Editing a nanobody against a bacterial HigA-family antidote protein

The target, a HigA-family addiction module antidote protein (possibly one domain of it): MVDRYPSGKIHRPPTHPGAILREDTLPELGLSVTAFARGIHASRQSVHKILAEKKGITPEMALKIGKFLGNGPTLWLKMQQAYDLYRAERAIADELETIDACRGQ

The starting nanobody: QVQLVESGGGLVQAGGSLRLSCAVSGRSFLLYVVGWFRQAPGKEREFVAGIAVFLGTTYVADSAKGRFTISRDNAKNSVYLQMDSLKPEDTALYYCAAGRWNDYFDYSDESQYDYWGQGTQVTVSS

In silico complex, binder last:
């Protein structure tokens, strides 16, 4: 039996950070999309796409969000990374089966 | 807004093991650090172990290193403290607590934890 690339920490689809912003963060702080967009220097359209989970959070955006909210960029960026990795693994699963671990010699 | 319910406490012989559970209610589970603290009679409450729920990073107090392991089950919104090689001095009321993650979170600082459970008693007999 050929072992797959280990992805054992991701047992189900990870939560997109936009869902956290939409369902928890913005409501708890009482922030409208307009106020949030202005606070992070982004267009409302860009924010709507993130909240709809149609657009990812880039490192630059994670810094802006983290600064504005006061919790730093790490949570946002790592959450996006986990989401992207999960999707990428499924998209290239067949190719990954053909890549062997590097051995000396 | 967040409620924490500890379970799994009890009486155990020295050298034994016990697993504490902390059920966290609410849809914000991934945003929290969950920490375990304990307080023995006549002593100040002290940090035992903590986990950043989403990131999975952990920190364990020196008194518990090598004996206690903290973990989480995100499907059940729960955090666990596995306590092995228990000693009588581990006897205490154990609390779970939750505070919102930030990049400067200090796991051992009680003031960063906004929500606290009622506690579960652990008694280690000799």
């Amino acid at each position: 039996m050929v072992d797959r690339y280990p992805s054992g920490k991701i047992h189900r689809p990870p939560t997109h950070p936009g869902a956290i912003l939409r369902e928890d963060t913005l409501p708890e702080l009482g922030l409208s999309v307009t106020a949030f967009a202005r606070g992070i220097h982004a267009s409302r359209q860009s924010v709507h796409k993130i909240l709809a989970e149609k657009k990812g959070i880039t490192p630059e955006m994670a810094l802006k969000i983290g600064k504005f909210l006061g919790n730093g960029p790490t949570l946002w960026l790592k959450m996006q990374q986990a989401y992207d990795l999960y999707r990428a693994e499924r998209a290239i699963a067949d190719e990954l089966e053909t890549i062997d671990a590097c051995r000396g010699q | 807004q967040v409620q924490l319910v500890e379970s799994g406490g009890g009486l155990v012989q020295a050298g034994g093991s016990l697993r504490l559970s902390c059920a966290v209610s609410g849809r914000s589970f991934l945003l929290y650090v969950v920490g375990w603290f304990r307080q023995a009679p006549g002593k100040e409450r002290e940090f035992v172990a903590g986990i950043a729920v989403f990131l999975g990073t952990t920190y364990v107090a020196d008194s518990a290193k090598g004996r206690f392991t903290i973990s989480r089950d995100n499907a059940k919104n729960s955090v666990y403290l596995q306590m092995d090689s228990l000693k009588p001095e581990d006897t205490a009321l154990y609390y779970c607590a939750a505070g919102r993650w930030n990049d400067y979170f200090d796991y051992s600082d009680e003031s960063q934890y906004d929500y606290w459970g009622q506690g579960t008693q652990v008694t280690v007999s000799s």

All structures and binding outcomes here were computed, and none was tested experimentally. Residues are numbered sequentially along each chain, not by an antibody scheme.

The site combined two helical stretches of the target with a loop. CDR1 of the nanobody met the first stretch, where S28 hydrogen bonded to target D24 and L31 lay against target I20 and D24. From CDR3, R100 formed a salt bridge with that same aspartate. The second stretch offered L75, K78 and M79 to the nanobody's F54, with L55 and W101 alongside. At the loop leading into this helix, the nanobody's N102 and D103 met target N71, G72 and T74. Each design was made from the best so far, called the working design, and compared with it.

1. The edit D to R at position 103, in CDR3, was predicted to be deleterious. The aspartate had made a backbone-to-backbone hydrogen bond with target N71, rested against G72 and T74, and hydrogen bonded to both the backbone and side chain of T74. With arginine, the nanobody could not be placed reliably. A long cation is probably a poor substitute for a short hydrogen bond acceptor here.

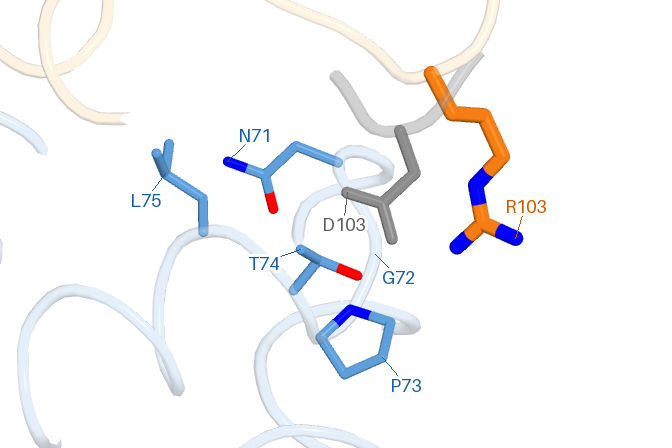
D to R at position 103 beside target N71, G72 and T74, with the old side chain gray, the new one orange and target residues blue. Dashes in these pictures mark polar contacts in a single prediction; a bond that most other predictions lack is treated as absent in the text.

2. This design combined L to E at position 55 in CDR2 with R to G at position 100 and W to Y at position 101 in CDR3, and predicted affinity fell. The old residues had touched target K78, D24 and L75, respectively, and the new arrangement was too uncertain to read. Glutamate might have paired with K78, but glycine could not preserve the salt bridge to D24. The loss could not be assigned to one edit.

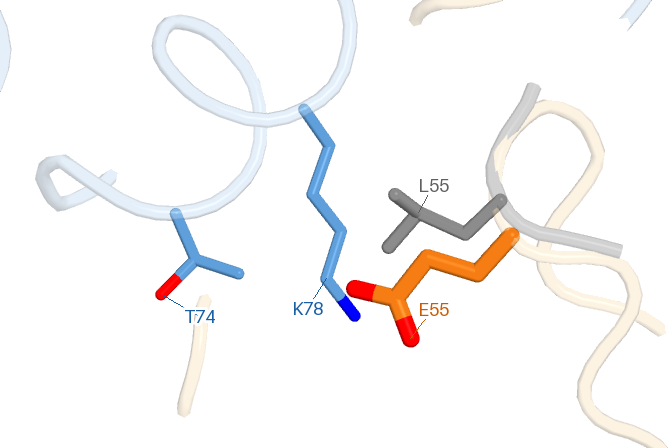
L to E at position 55, shown with target T74 and K78.

3. With R to K at position 100, in CDR3, the nanobody was predicted to bind more tightly. Arginine had formed a salt bridge with target D24, whereas lysine reached both D24 and E28. Its compact, flexible charged tip may have fitted better between the carboxylates. This became the working design.

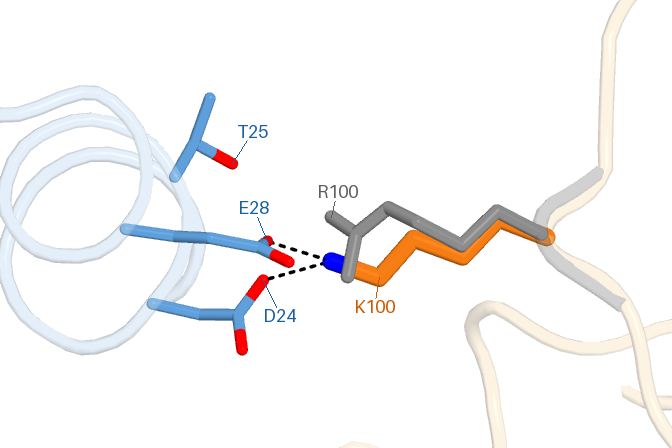
R to K at position 100, with target D24, T25 and E28.

4. Making S to N at position 28 in CDR1, together with F to H at position 54 and G to A at position 56 in CDR2, lowered predicted affinity sharply. Serine had bonded to target D24, phenylalanine had covered L75, K78 and M79, and glycine had made no lasting contact. No dependable model of the complex emerged. A polar histidine on that greasy surface was a plausible cause, though the other edits could have contributed.

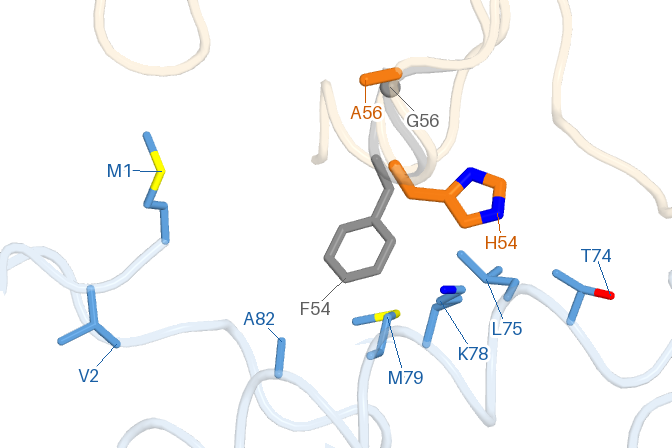
F to H at position 54 and G to A at position 56, near target L75, K78 and M79.

5. After F to I at position 54, in CDR2, binding was predicted to be weaker. Isoleucine kept the contacts with target L75 and M79 but lost K78. Hydrophobicity alone seemed insufficient, perhaps because a shorter, branched side chain could not lie along the lysine's aliphatic stem as the flat ring had.

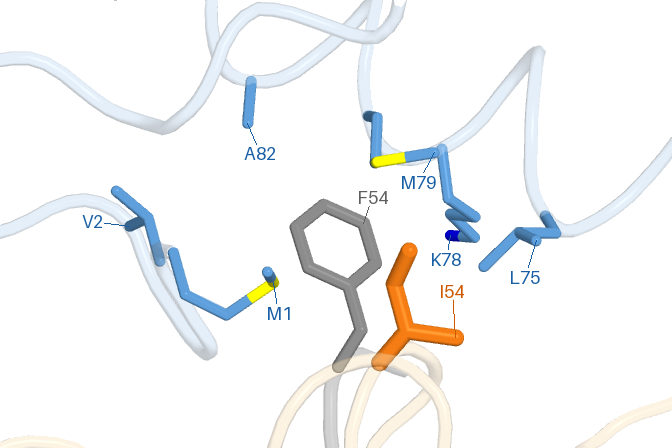
F to I at position 54, facing target L75, K78 and M79.

6. The CDR3 edit D to H at position 103 was predicted to be strongly deleterious. The aspartate's bonds to target N71 and T74 gave way to an uncertain placement of the whole nanobody. Histidine can accept hydrogen bonds, but it is bulkier and lacks the negative charge that probably suited the start of the target helix.

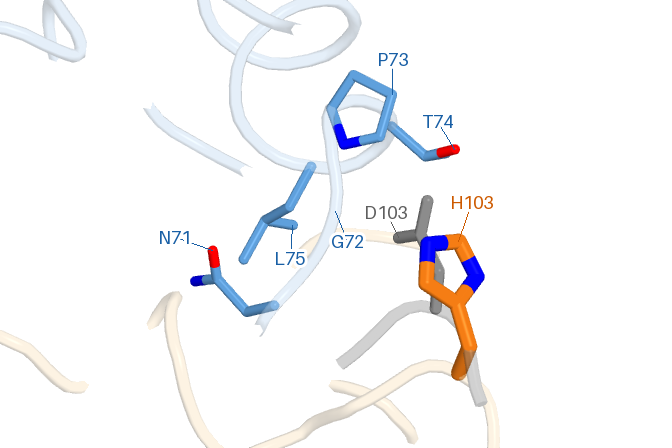
D to H at position 103, next to target N71, G72 and T74.

7. Changing F to W at position 54, in CDR2, gave a design predicted to bind more weakly. Tryptophan retained target L75 and M79 and reached A82, while the neighbouring L55 picked up target L75. Like isoleucine, however, it lost K78. The added contacts apparently did not make up for the way phenylalanine had fitted this surface.

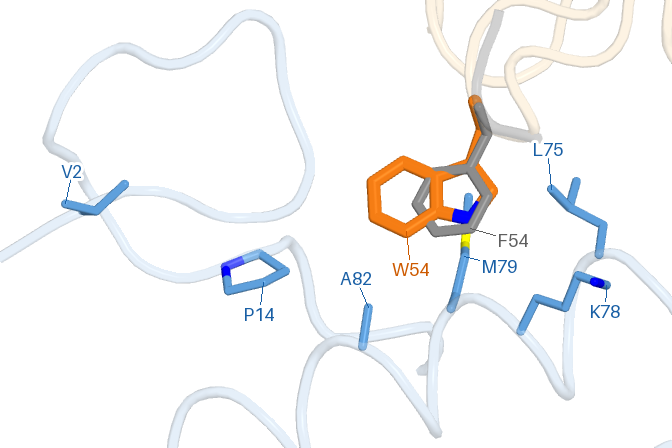
F to W at position 54, among target L75, K78, M79 and A82.

8. Predicted affinity fell with L to G at position 31, in CDR1. Leucine had rested on target I20, while glycine only grazed L75, and the nanobody's L30 gained a contact with target T15. Removing the side chain probably left part of the interface unfilled and may also have loosened the loop.

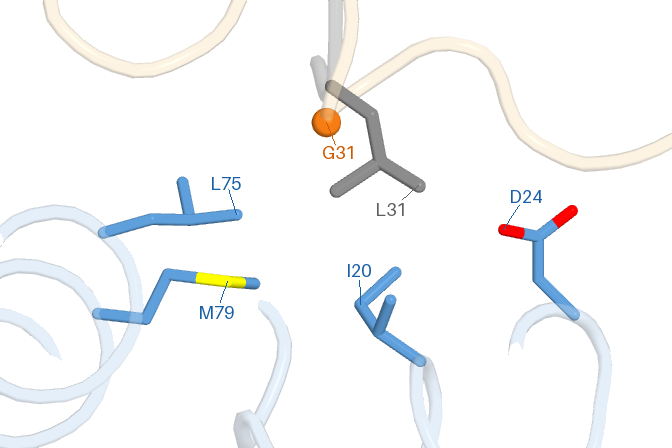
L to G at position 31, with target I20, D24 and L75.

9. Here G to R at position 56 and T to E at position 57, both in CDR2, accompanied D to W at position 103 in CDR3. The design was predicted to bind much more weakly. Neither CDR2 residue had touched the target consistently, whereas the aspartate had bonded to N71 and T74, and the new complex had no trustworthy geometry. Tryptophan was the natural suspect given the earlier results at 103, but its effect was not isolated.

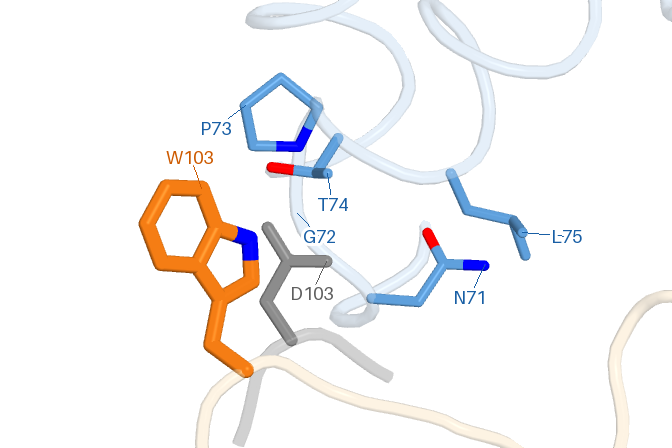
D to W at position 103, alongside target N71, G72 and T74.

10. For D to G at position 103, in CDR3, predicted affinity dropped steeply. Glycine could in principle have kept the backbone bond to target N71, but it had no side chain to offer T74, and the binding mode became unclear. Crowding alone therefore could not explain the losses at this position, which suggested that the carboxylate itself mattered.

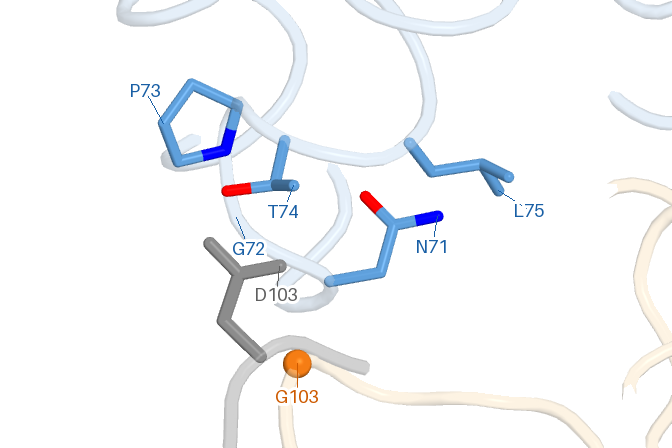
D to G at position 103, by target N71, G72 and T74.

11. The edit L to M at position 55, in CDR2, was predicted to be neutral. In the working design, leucine lay against target T74 and K78. Methionine kept both and added L75, with no evident benefit, so this spot seemed to accept either nonpolar chain. Leucine stayed.

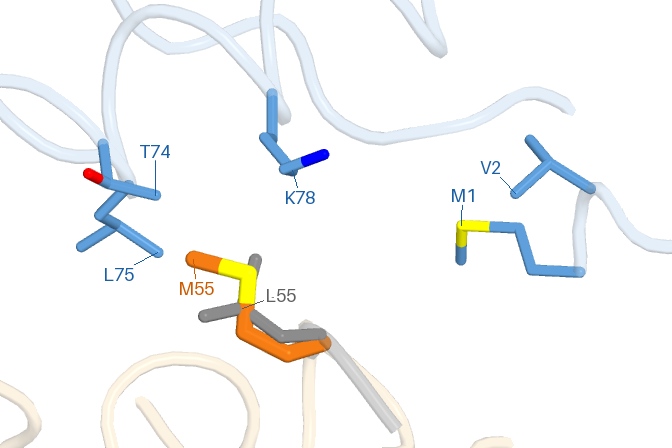
L to M at position 55, with target T74, L75 and K78.

12. A design carrying T to N at position 57 in CDR2, plus K to Y at position 100 and D to E at position 103 in CDR3, was predicted to bind more weakly. Position 57 remained without a regular partner. Tyrosine traded the salt bridges to target D24 and E28 for a hydrogen bond to E28, and glutamate kept only a hydrogen bond to T74. The nanobody shifted, so that its R27 made a backbone hydrogen bond to target D24, L30 met I20 and L31 met W76, while S28 lost its bond to D24 and L55 left T74. Either the missing positive charge or the longer acid could have been responsible.

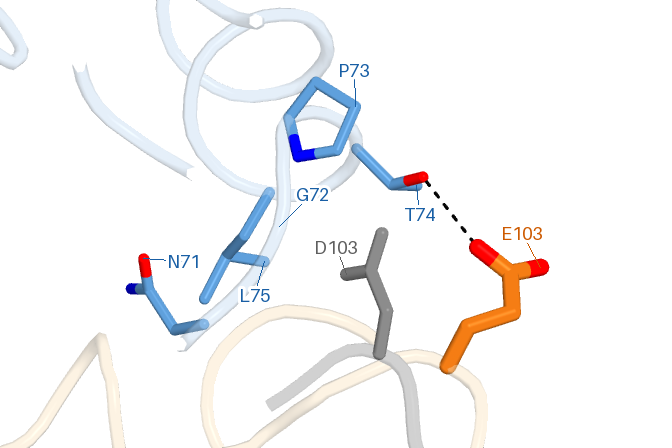
D to E at position 103, near target N71, G72 and T74.

13. With L to R at position 31, in CDR1, predicted affinity was essentially unchanged. The contact with target I20 was replaced by packing against D24 and salt bridges to D24 and E28. Meanwhile the nanobody's K100 lost its bridge to D24. The two cations may have competed for the same acidic patch, cancelling any gain, and the edit was not kept.

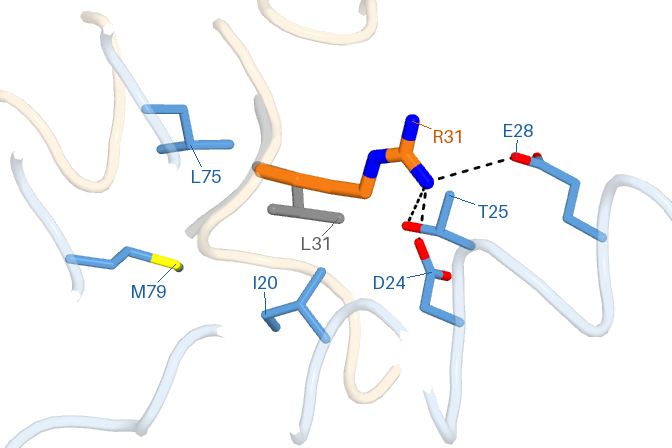
L to R at position 31, shown with target I20, D24 and E28.

14. Putting in F to M at position 54, in CDR2, was predicted to be deleterious. Methionine held on to target L75 and M79 but missed K78, as isoleucine and tryptophan had, which strengthened the case that phenylalanine's shape mattered. The nanobody's K100 also lost its salt bridge to target D24, for reasons the local contacts did not reveal.

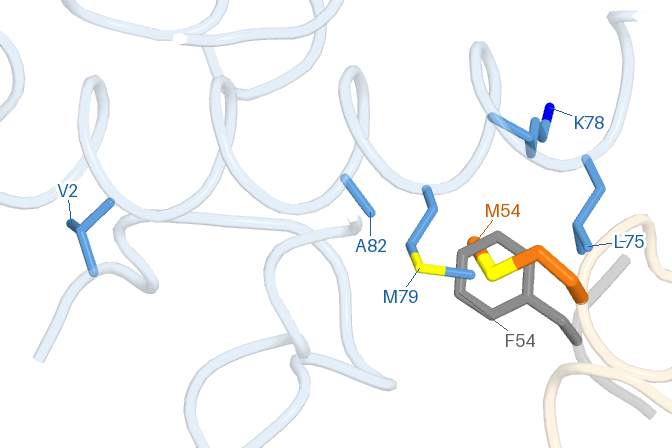
F to M at position 54, against target L75, K78 and M79.

15. Much weaker binding was predicted for D to A at position 103, in CDR3. Alanine had no way to reproduce the side-chain bonding to target T74, and the complex could not be modelled with confidence. Since it is less flexible than glycine and fared similarly, the missing carboxylate looked a better explanation than a loosened loop.

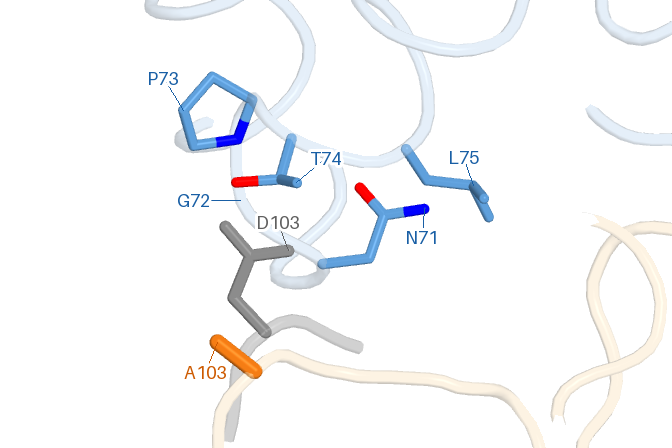
D to A at position 103, beside target N71, G72 and T74.

16. The CDR1 edit S to A at position 28 was predicted to be neutral. Serine had touched and hydrogen bonded to target D24, and alanine merely brushed it. That bond apparently contributed little, as is common when water can serve equally well as a partner. The working design kept serine.

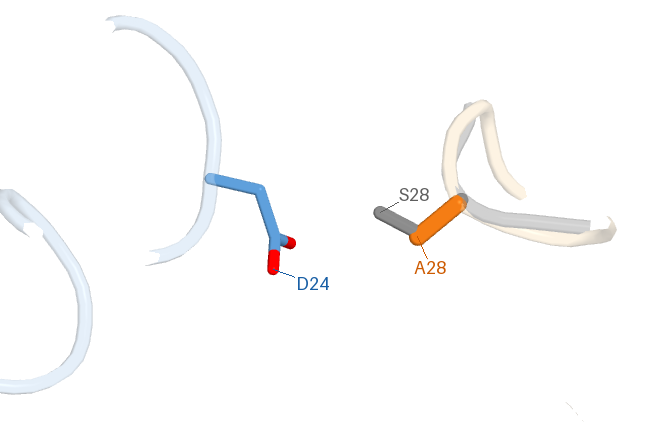
S to A at position 28, with target D24.

17. Combining S to F at position 28 in CDR1, T to M at position 58 in CDR2 and D to N at position 109 in CDR3 raised predicted affinity. Phenylalanine gave up the hydrogen bond to target D24 and spread across I20, E23 and D24, plausibly burying nonpolar surface that serine could not reach. Positions 58 and 109 had no persistent target contact before or after. The ring was thus the likeliest source of the gain, though indirect effects of the other edits could not be excluded. All three entered the working design.

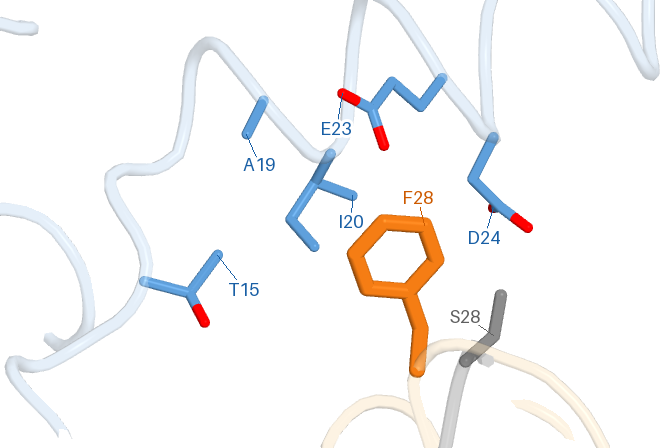
S to F at position 28, shown with target I20, E23 and D24.

18. Predicted binding stayed about level after L to D at position 30, in CDR1. Leucine had leaned on target M79, whereas aspartate only skimmed L75 and M79. Elsewhere, the nanobody's F28 gained target T15 and its W101 gained L75. These adjustments may have offset the loss, or the leucine may have contributed little. The edit was not carried forward.

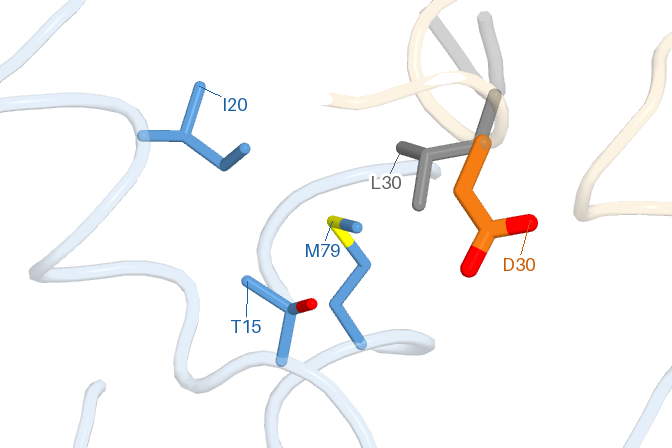
L to D at position 30, near target T15, I20 and M79.

19. The edits F to T at position 28 in CDR1, with F to Y at position 54 and L to F at position 55 in CDR2, were together predicted to be deleterious. Threonine lost target I20 and E23 and hardly reached D24. Tyrosine preserved the contacts with L75, K78 and M79 and added a hydrogen bond to the K78 backbone. The new F55 kept T74 and K78 and gained L75, which the nanobody's W101 also touched. Losing the ring at 28 may have outweighed these additions, but the CDR2 edits were not tested separately.

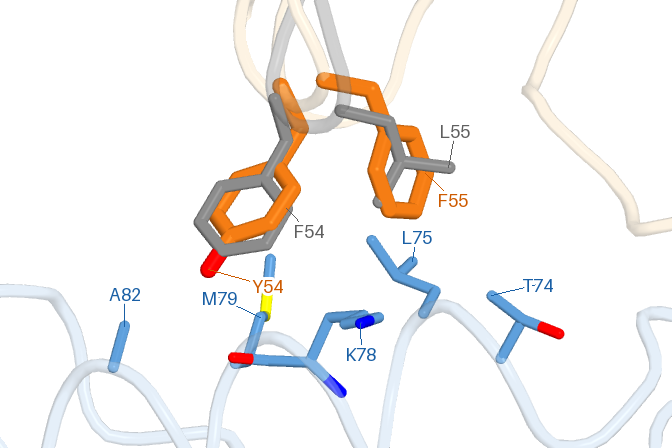
F to Y at position 54 and L to F at position 55, with target T74, L75, K78 and M79.

The best overall was design 17, which carried S to F at position 28, T to M at position 58, R to K at position 100 and D to N at position 109. It was predicted to bind much more tightly than the starting nanobody, with moderate confidence in the modelled interface. That interface also included a salt bridge from the nanobody's R27 to target E23.

The final sequence: QVQLVESGGGLVQAGGSLRLSCAVSGRFFLLYVVGWFRQAPGKEREFVAGIAVFLGTMYVADSAKGRFTISRDNAKNSVYLQMDSLKPEDTALYYCAAGKWNDYFDYSNESQYDYWGQGTQVTVSS

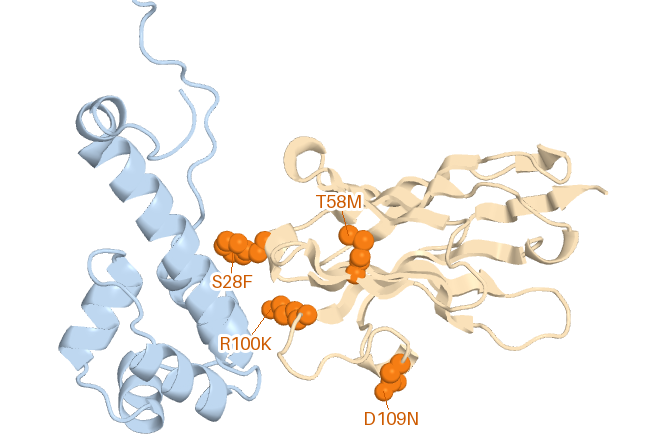
The whole final complex, with the target pale blue, the nanobody pale orange and the side chains that differ from the start as orange spheres.

Against this target, the predictions favored a short acid at nanobody position 103, bonded to target T74 where the loop enters the helix. Every design that replaced this aspartate lost predicted affinity. At position 54 they favored phenylalanine across target L75, K78 and M79, over smaller aliphatic chains or a larger ring. At position 100 they favored lysine, which reached both D24 and E28 on the target. A large nonpolar ring at position 28, over target I20, E23 and D24, also appeared useful, although it was only tested with other edits.

The surrounding positions allowed more freedom. Position 31 accepted leucine or arginine, position 55 leucine or methionine, and position 30 leucine or aspartate. The predictions argued against disturbing D103 or F54 and against stripping the side chain from position 31, and they gave no reward for a second cation on the acidic patch that K100 already served.